# A helical minibinder against a Microviridae nonstructural protein

Our starting design was an 86-residue minibinder that lay with its first two helices against a nonstructural protein from Microviridae sp.

The target sequence, possibly a single domain of that protein: MIKFLYTVYDSKARTYSNPFTAVNQQVAIRDFTQAANDINSQIHQFPGDFKLLEIGEFDDESCVMNLHPEPLPLGLAHNYLESERNYDVRS

The starting binder: SEREEFLEKLEFFKGAFREYFDNFLERLFGRGEAEGMTRREADREFDRVMKVIARIFKREFGDNPEAERELRKMRREFRSEFERQL

A model of the two together, with the target as the first chain:
Amino acid sequence: MIKFLYTVYDSKARTYSNPFTAVNQQVAIRDFTQAANDINSQIHQFPGDFKLLEIGEFDDESCVMNLHPEPLPLGLAHNYLESERNYDVRS
Amino acid sequence: SEREEFLEKLEFFKGAFREYFDNFLERLFGRGEAEGMTRREADREFDRVMKVIARIFKREFGDNPEAERELRKMRREFRSEFERQL
């Protein structure tokens, strides 16, 4: 099965997370969205600092990896907040 | 609707590829990585980046004619921007 490789960039720490796989991009975005909306996460506390990136593909049957020449940016955590209209009417 | 979901997905990827390409140009020309690079080497880098865009476009949209037209338009625009940097 071809899986896709992702990381999260923290622009204040200037570090990339340990890479992780997802079966498709929708799953990766769902998991990132959940982290962005978890009030206990640093991603929720600083949603302008964290960016989701797709970095390549991994075949879990052959162990072949194919990395992109550039990370594909999939947006800041801010873009995935439930109240992404730049204010929180509930807090 | 399925039409609205298609258009939203298309606009999402167009935005993602815009940022992806801008990051490529910044790395190559803004950070001086193109210094000492031949024209052929620079073209090869452009082709590598566009190949990924095309592969992801095919992955997400298949052979949809509207998506293919948008990819061709994007390739021409990105080629023109690349040429201005040279």

All structures here were predicted, and every verdict on binding was computed from their interfaces rather than measured.

Helix 1 of the binder followed the target from E70 to L74, where a loop ran into a strand. Binder residues F12, F17, Y20 and F24 set their rings along this stretch, while F13 met Q25 on a target helix. Binder E19 and R27 formed salt bridges with target K51 and E70, respectively. On helix 2, R48 and V52 rested against the target loop around P69, and R55 and R59 paired with target E57 and E54.

Each variant was made from, and compared with, the best design up to that point, which we will call the reference. At first, that was the starting design.

## F24H

F24H was predicted to impair binding severely. The phenylalanine, on helix 1, had leaned against target E70, and with histidine there the model could not place the binder reliably. A smaller, more polar ring may have been a poor cover for the carbon portion of that glutamate.

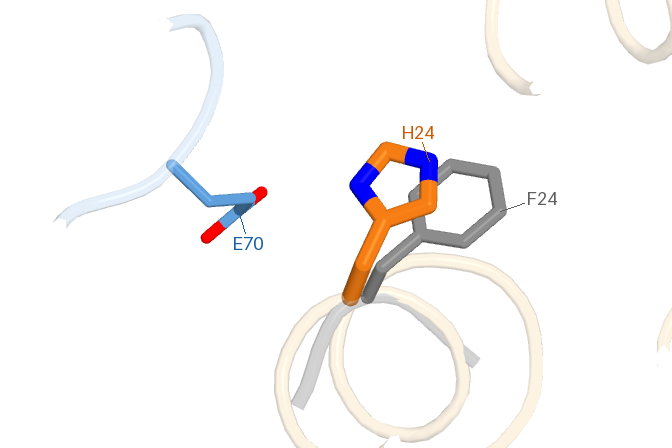
F24H beside target E70, with the old side chain in gray, the new one in orange and the target residue in blue. Only one of the repeated predictions is pictured each time, with dashes for its possible hydrogen bonds; the text follows the consensus of the predictions, so the two can differ.

## E19I

With E19I, the binder was far less likely to bind, by the model. This helix 1 glutamate had paired with target K51 and rested on P73, and the variant had no dependable docked arrangement. Isoleucine cannot form a salt bridge, so the missing charge was a plausible cause.

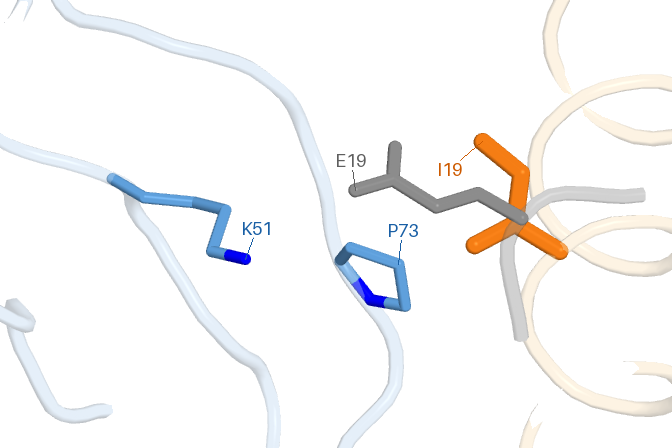
E19I with target K51 and P73.

## V52I

On helix 2, V52I was computed to be strongly unfavorable. Valine had sat against H68 and P69 of the target loop, and adding just one carbon left the binder's position uncertain. That suggested a close fit with little spare room.

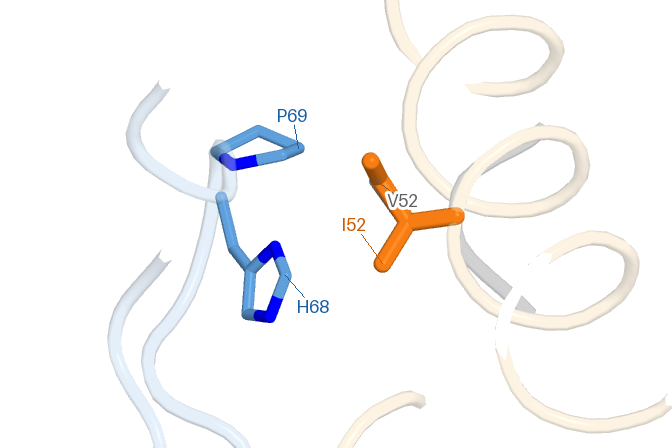
V52I next to target H68 and P69.

## Y20K

The model judged Y20K much less likely to bind. From helix 1, the tyrosine had spread across target E70, P71, L72 and P73, whereas no trustworthy complex emerged with lysine. Despite the nearby glutamate, this patch is largely proline and leucine, where burying a charge would probably be costly.

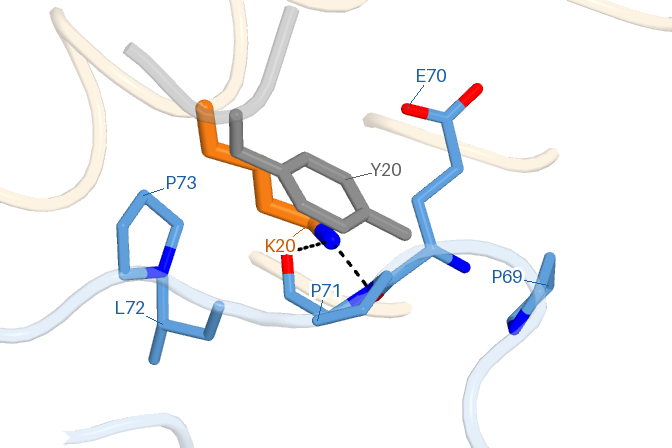
Y20K along the target stretch from P69 to P73.

## R27K

R27K, on helix 1, was predicted to impair binding. Like arginine, lysine lay against target E70 and formed a salt bridge with it. However, binder F24 lost its contact with E70, while binder K9 and F12 picked up target Y87. Charge alone was apparently not enough, and the shorter side chain may have shifted how the helix sat.

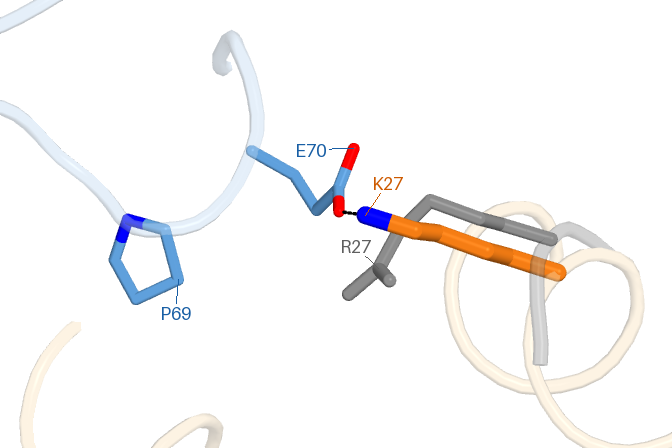
R27K with target P69 and E70.

## R27E

Reversing that charge with R27E was computed to be highly unfavorable. Where arginine had paired with target E70, one acid would now face another, and the model found no convincing way to seat the binder. Repulsion would explain why this cost more than lysine did.

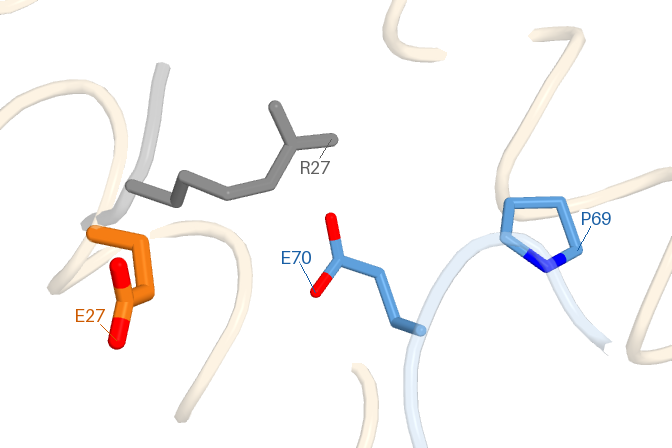
R27E near target P69 and E70.

## A16Y

A16Y made binding far less likely in the prediction. The alanine on helix 1 had only grazed target L72 and P73, and with tyrosine the complex could not be modelled with confidence. Light contact need not mean free space: a small residue here may be what lets the helix approach the strand.

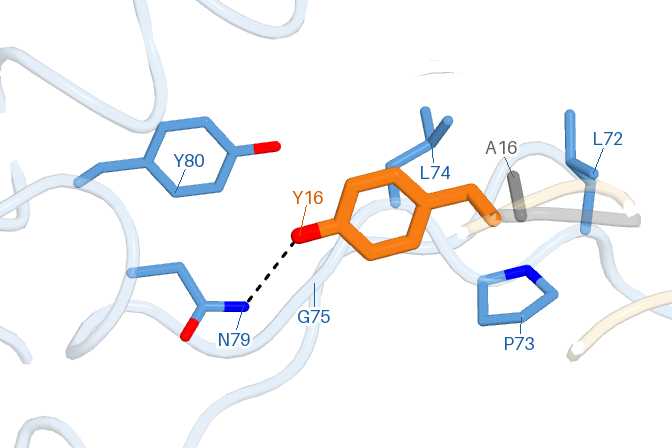
A16Y among target L72, P73, L74, G75, N79 and Y80.

## V52L

V52L was computed to be unfavorable. Leucine kept valine's contacts with target H68 and P69. Elsewhere, binder Y20 gained a hydrogen bond to the backbone of target E70, but binder F24 came away from that residue. Taken with V52I, this suggested that extra bulk against the loop disturbed the fit.

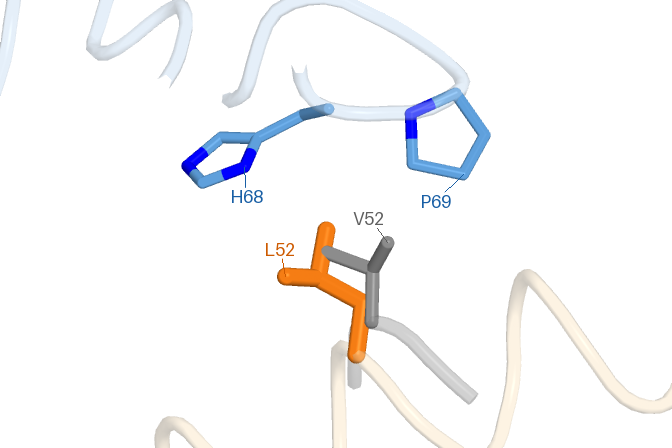
V52L beside target H68 and P69.

## F13M

F13M was predicted to improve binding. The phenylalanine on helix 1 had pressed against target Q25, whereas methionine only brushed Q25 and L72. Meanwhile, I56 on binder helix 2 came into contact with target L72. Trading a rigid ring for a flexible chain may have let the helices settle better around that leucine. This variant became the reference.

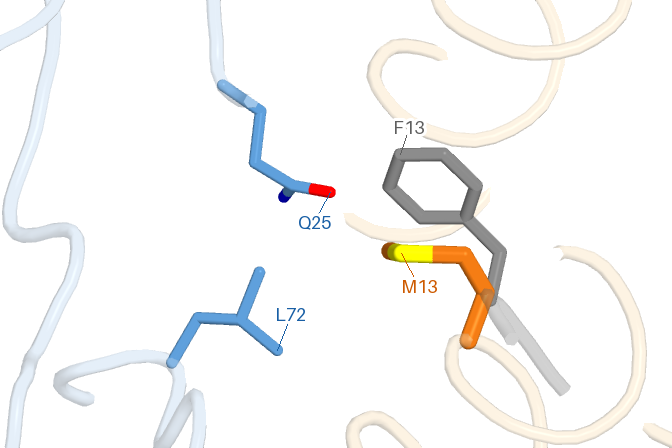
F13M with target Q25 and L72.

## F12V

On the new reference, F12V was predicted to impair binding sharply. Here the helix 1 phenylalanine had reached both I29 and L74 of the target, while valine merely skimmed target Y80. Binder A16 gained contact with target L72, but binder F24, V49 and V52 lost target E70, P69 and H68, respectively. Such distant losses suggested that the ring helped to position the whole binder.

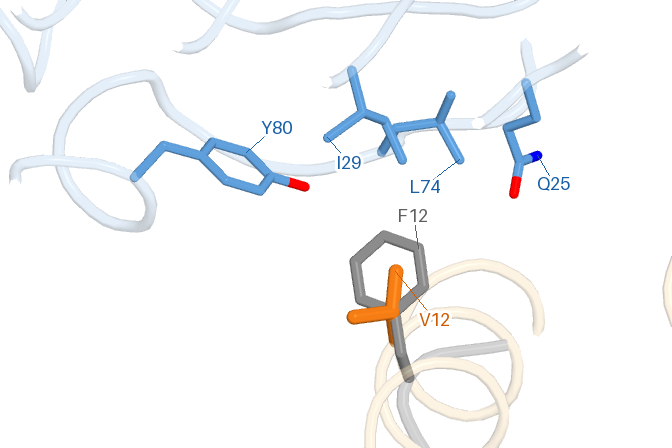
F12V amid target Q25, I29, L74 and Y80.

## F57M

By the model, F57M made the design more likely to bind. Neither phenylalanine nor methionine at this helix 2 position touched the target consistently, so the contacts did not explain the result. An effect on the binder's own packing was one possibility. The mutation was carried forward, making F13M/F57M the reference.

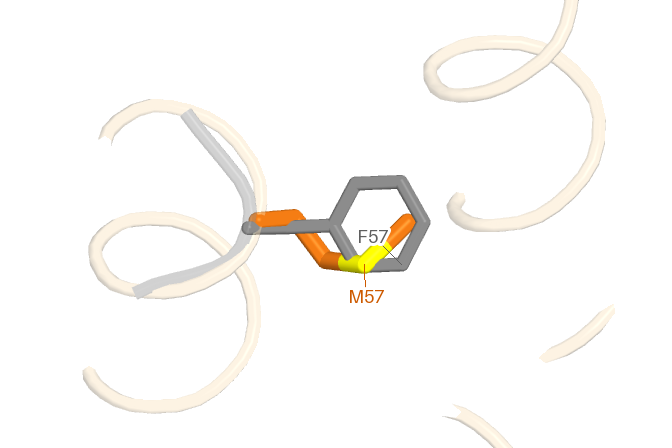
F57M, with no target residue near enough to be drawn.

## F12Q

F12Q was computed to be very unfavorable. Glutamine made a hydrogen bond to target Y80 but gave up the ring's contacts with target I29 and L74. With both a small hydrophobic residue and a polar one faring badly, the position appeared to need a large nonpolar surface.

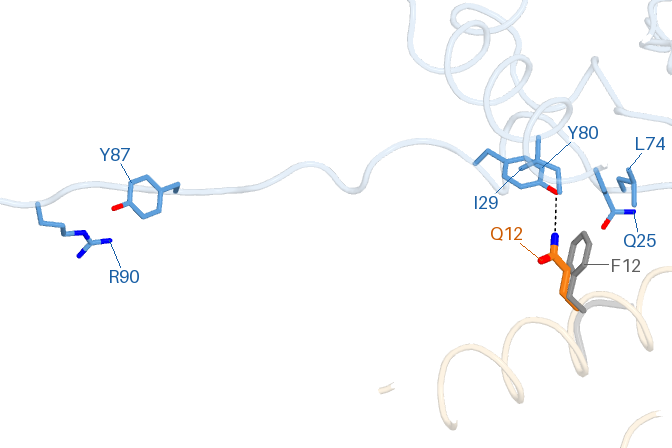
F12Q with target Q25, I29, L74, Y80, Y87 and R90.

## A16V

A16V left the binder less likely to bind, according to the model. Alanine had made only glancing contact with target L72, P73 and L74, and valine sat firmly against L72 and L74. Binder Y20 also gained target P73, but binder F12 lost L74. Valine may have crowded out a more valuable contact, a milder form of the problem inferred for tyrosine here.

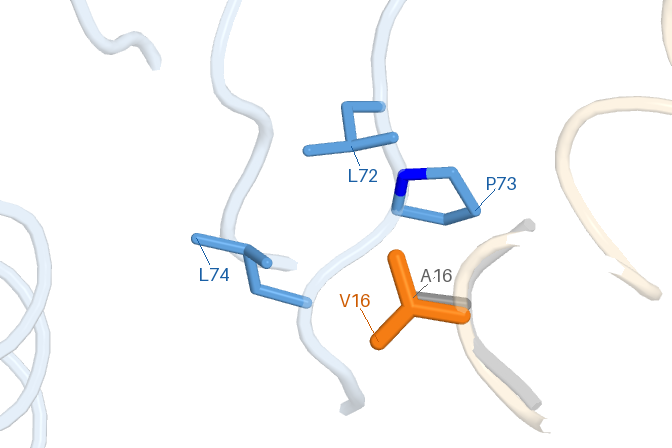
A16V beside target L72, P73 and L74.

## M13H

M13H left predicted binding essentially unchanged. Histidine replaced methionine's faint contacts with target Q25 and L72 by a hydrogen bond to Q25, and binder Y20 gained contact with target P73. The position seemed to tolerate polarity, although the new bond brought no net benefit. The reference kept methionine.

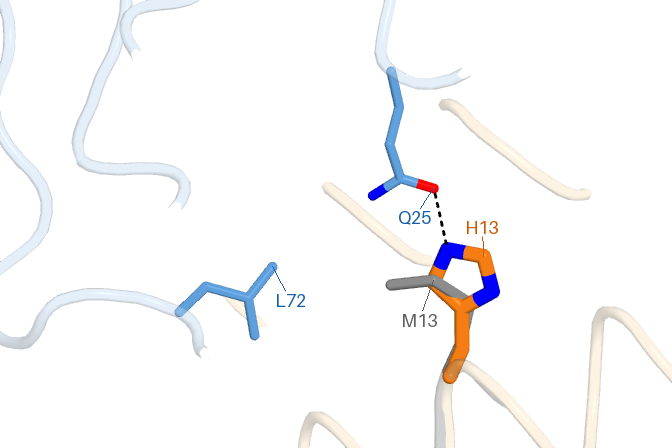
M13H near target Q25 and L72.

## Y20M

Y20M was computed to be favorable. In the reference, tyrosine had covered target E70, P71 and L72, and methionine kept only E70 and L72. Its helix 1 neighbors adjusted: A16 settled onto target L72, N23 met target E70, and R27 exchanged its close packing with E70 for a hydrogen bond to the backbone of target P69, while keeping its salt bridge. A slimmer, uncharged side chain may have let the helix sit more snugly. The reference became F13M/Y20M/F57M.

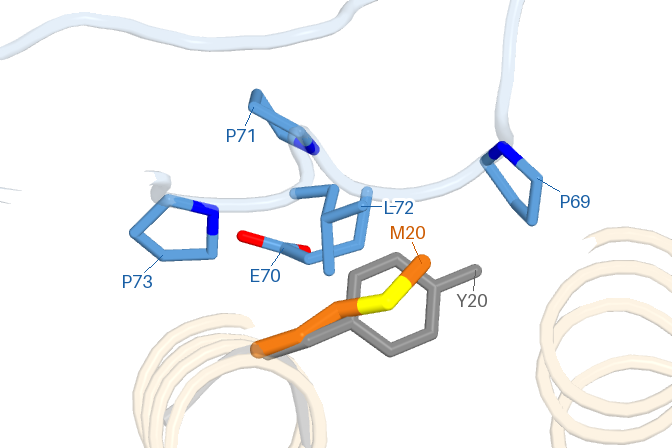
Y20M along target P69, E70, P71, L72 and P73.

## R59E

Back on helix 2, R59E was predicted to impair binding. Glutamate still lay against target F4, as arginine had, but the salt bridge with target E54 was gone, and binder I56 lost contact with target L72. With E54 and E57 on this side of the target, a negative charge was probably a poor match.

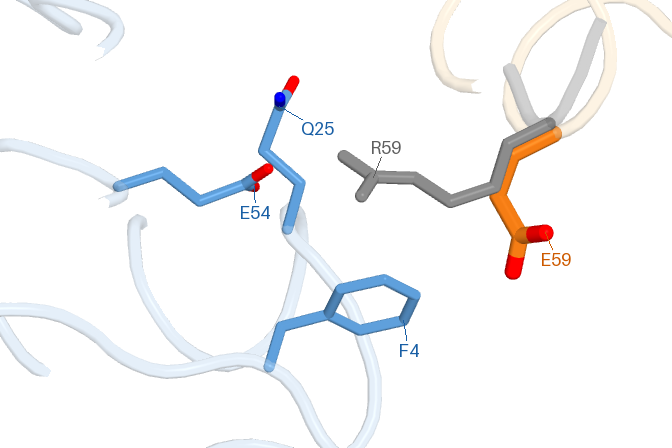
R59E with target F4, Q25 and E54.

## M20Q

M20Q was about as likely to bind as the reference, by the model. Glutamine retained methionine's contacts with target E70 and L72, added P71 and P73, and formed a hydrogen bond to the E70 backbone. The cost of removing water from its amide may have offset these gains. Set beside Y20K, this suggested that the site accepted polarity more readily than a positive charge. Methionine stayed.

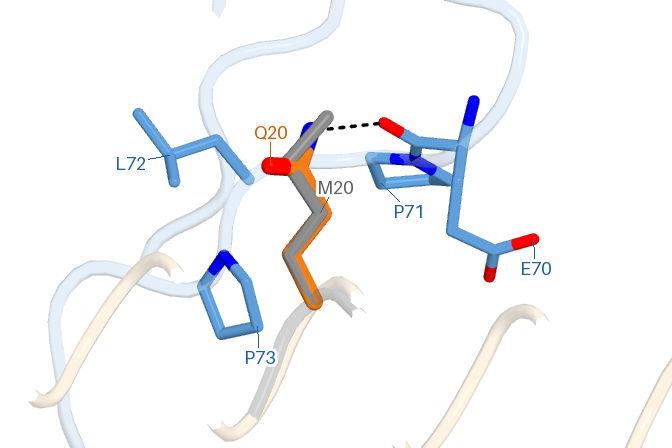
M20Q beside target E70, P71, L72 and P73.

## F13M/Y20M/F57M

The best design in the series carried F13M/Y20M/F57M. Its interface was modelled with confidence, and it was predicted to be far more likely to bind than the starting design.

Its sequence: SEREEFLEKLEFMKGAFREMFDNFLERLFGRGEAEGMTRREADREFDRVMKVIARIMKREFGDNPEAERELRKMRREFRSEFERQL

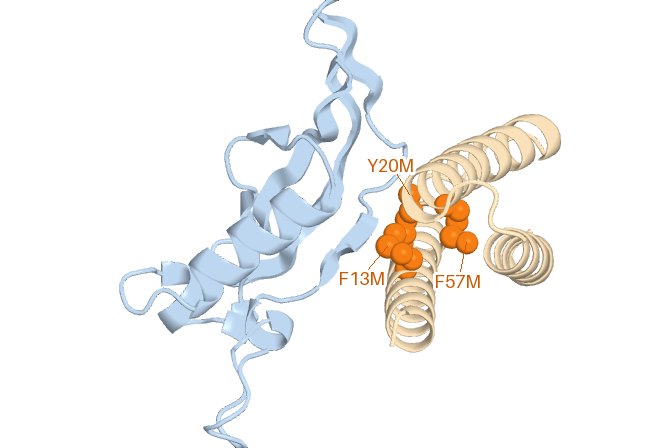
The whole final complex, with the target in pale blue, the binder in pale orange and the side chains of F13M/Y20M/F57M as orange spheres.

So what did this target want from a binder? The predictions favored a close, mostly nonpolar fit along target H68 to L74. On binder helix 1, that meant a large hydrophobic ring at position 12 against target I29 and L74, phenylalanine at 24 against target E70, and a small alanine at 16. Position 20 did best with a flexible, uncharged side chain, either methionine or glutamine, and position 13 with methionine or histidine. On helix 2, valine at 52 suited target H68 and P69, and methionine was preferred at 57 without any steady contact. Binder F17 and I56 also lay against target L72, though neither was varied.

Around that center, the predictions favored complementary charges: binder E19 for target K51, R27 for target E70 and R59 for target E54, with arginine preferred over lysine at 27. Binder R55 paired with target E57 but went untested.

The changes to avoid, by the same predictions, were extra bulk at binder positions 16 and 52, a small or polar residue at 12, histidine at 24, lysine at 20, and removal or reversal of the charges in the tested salt bridges.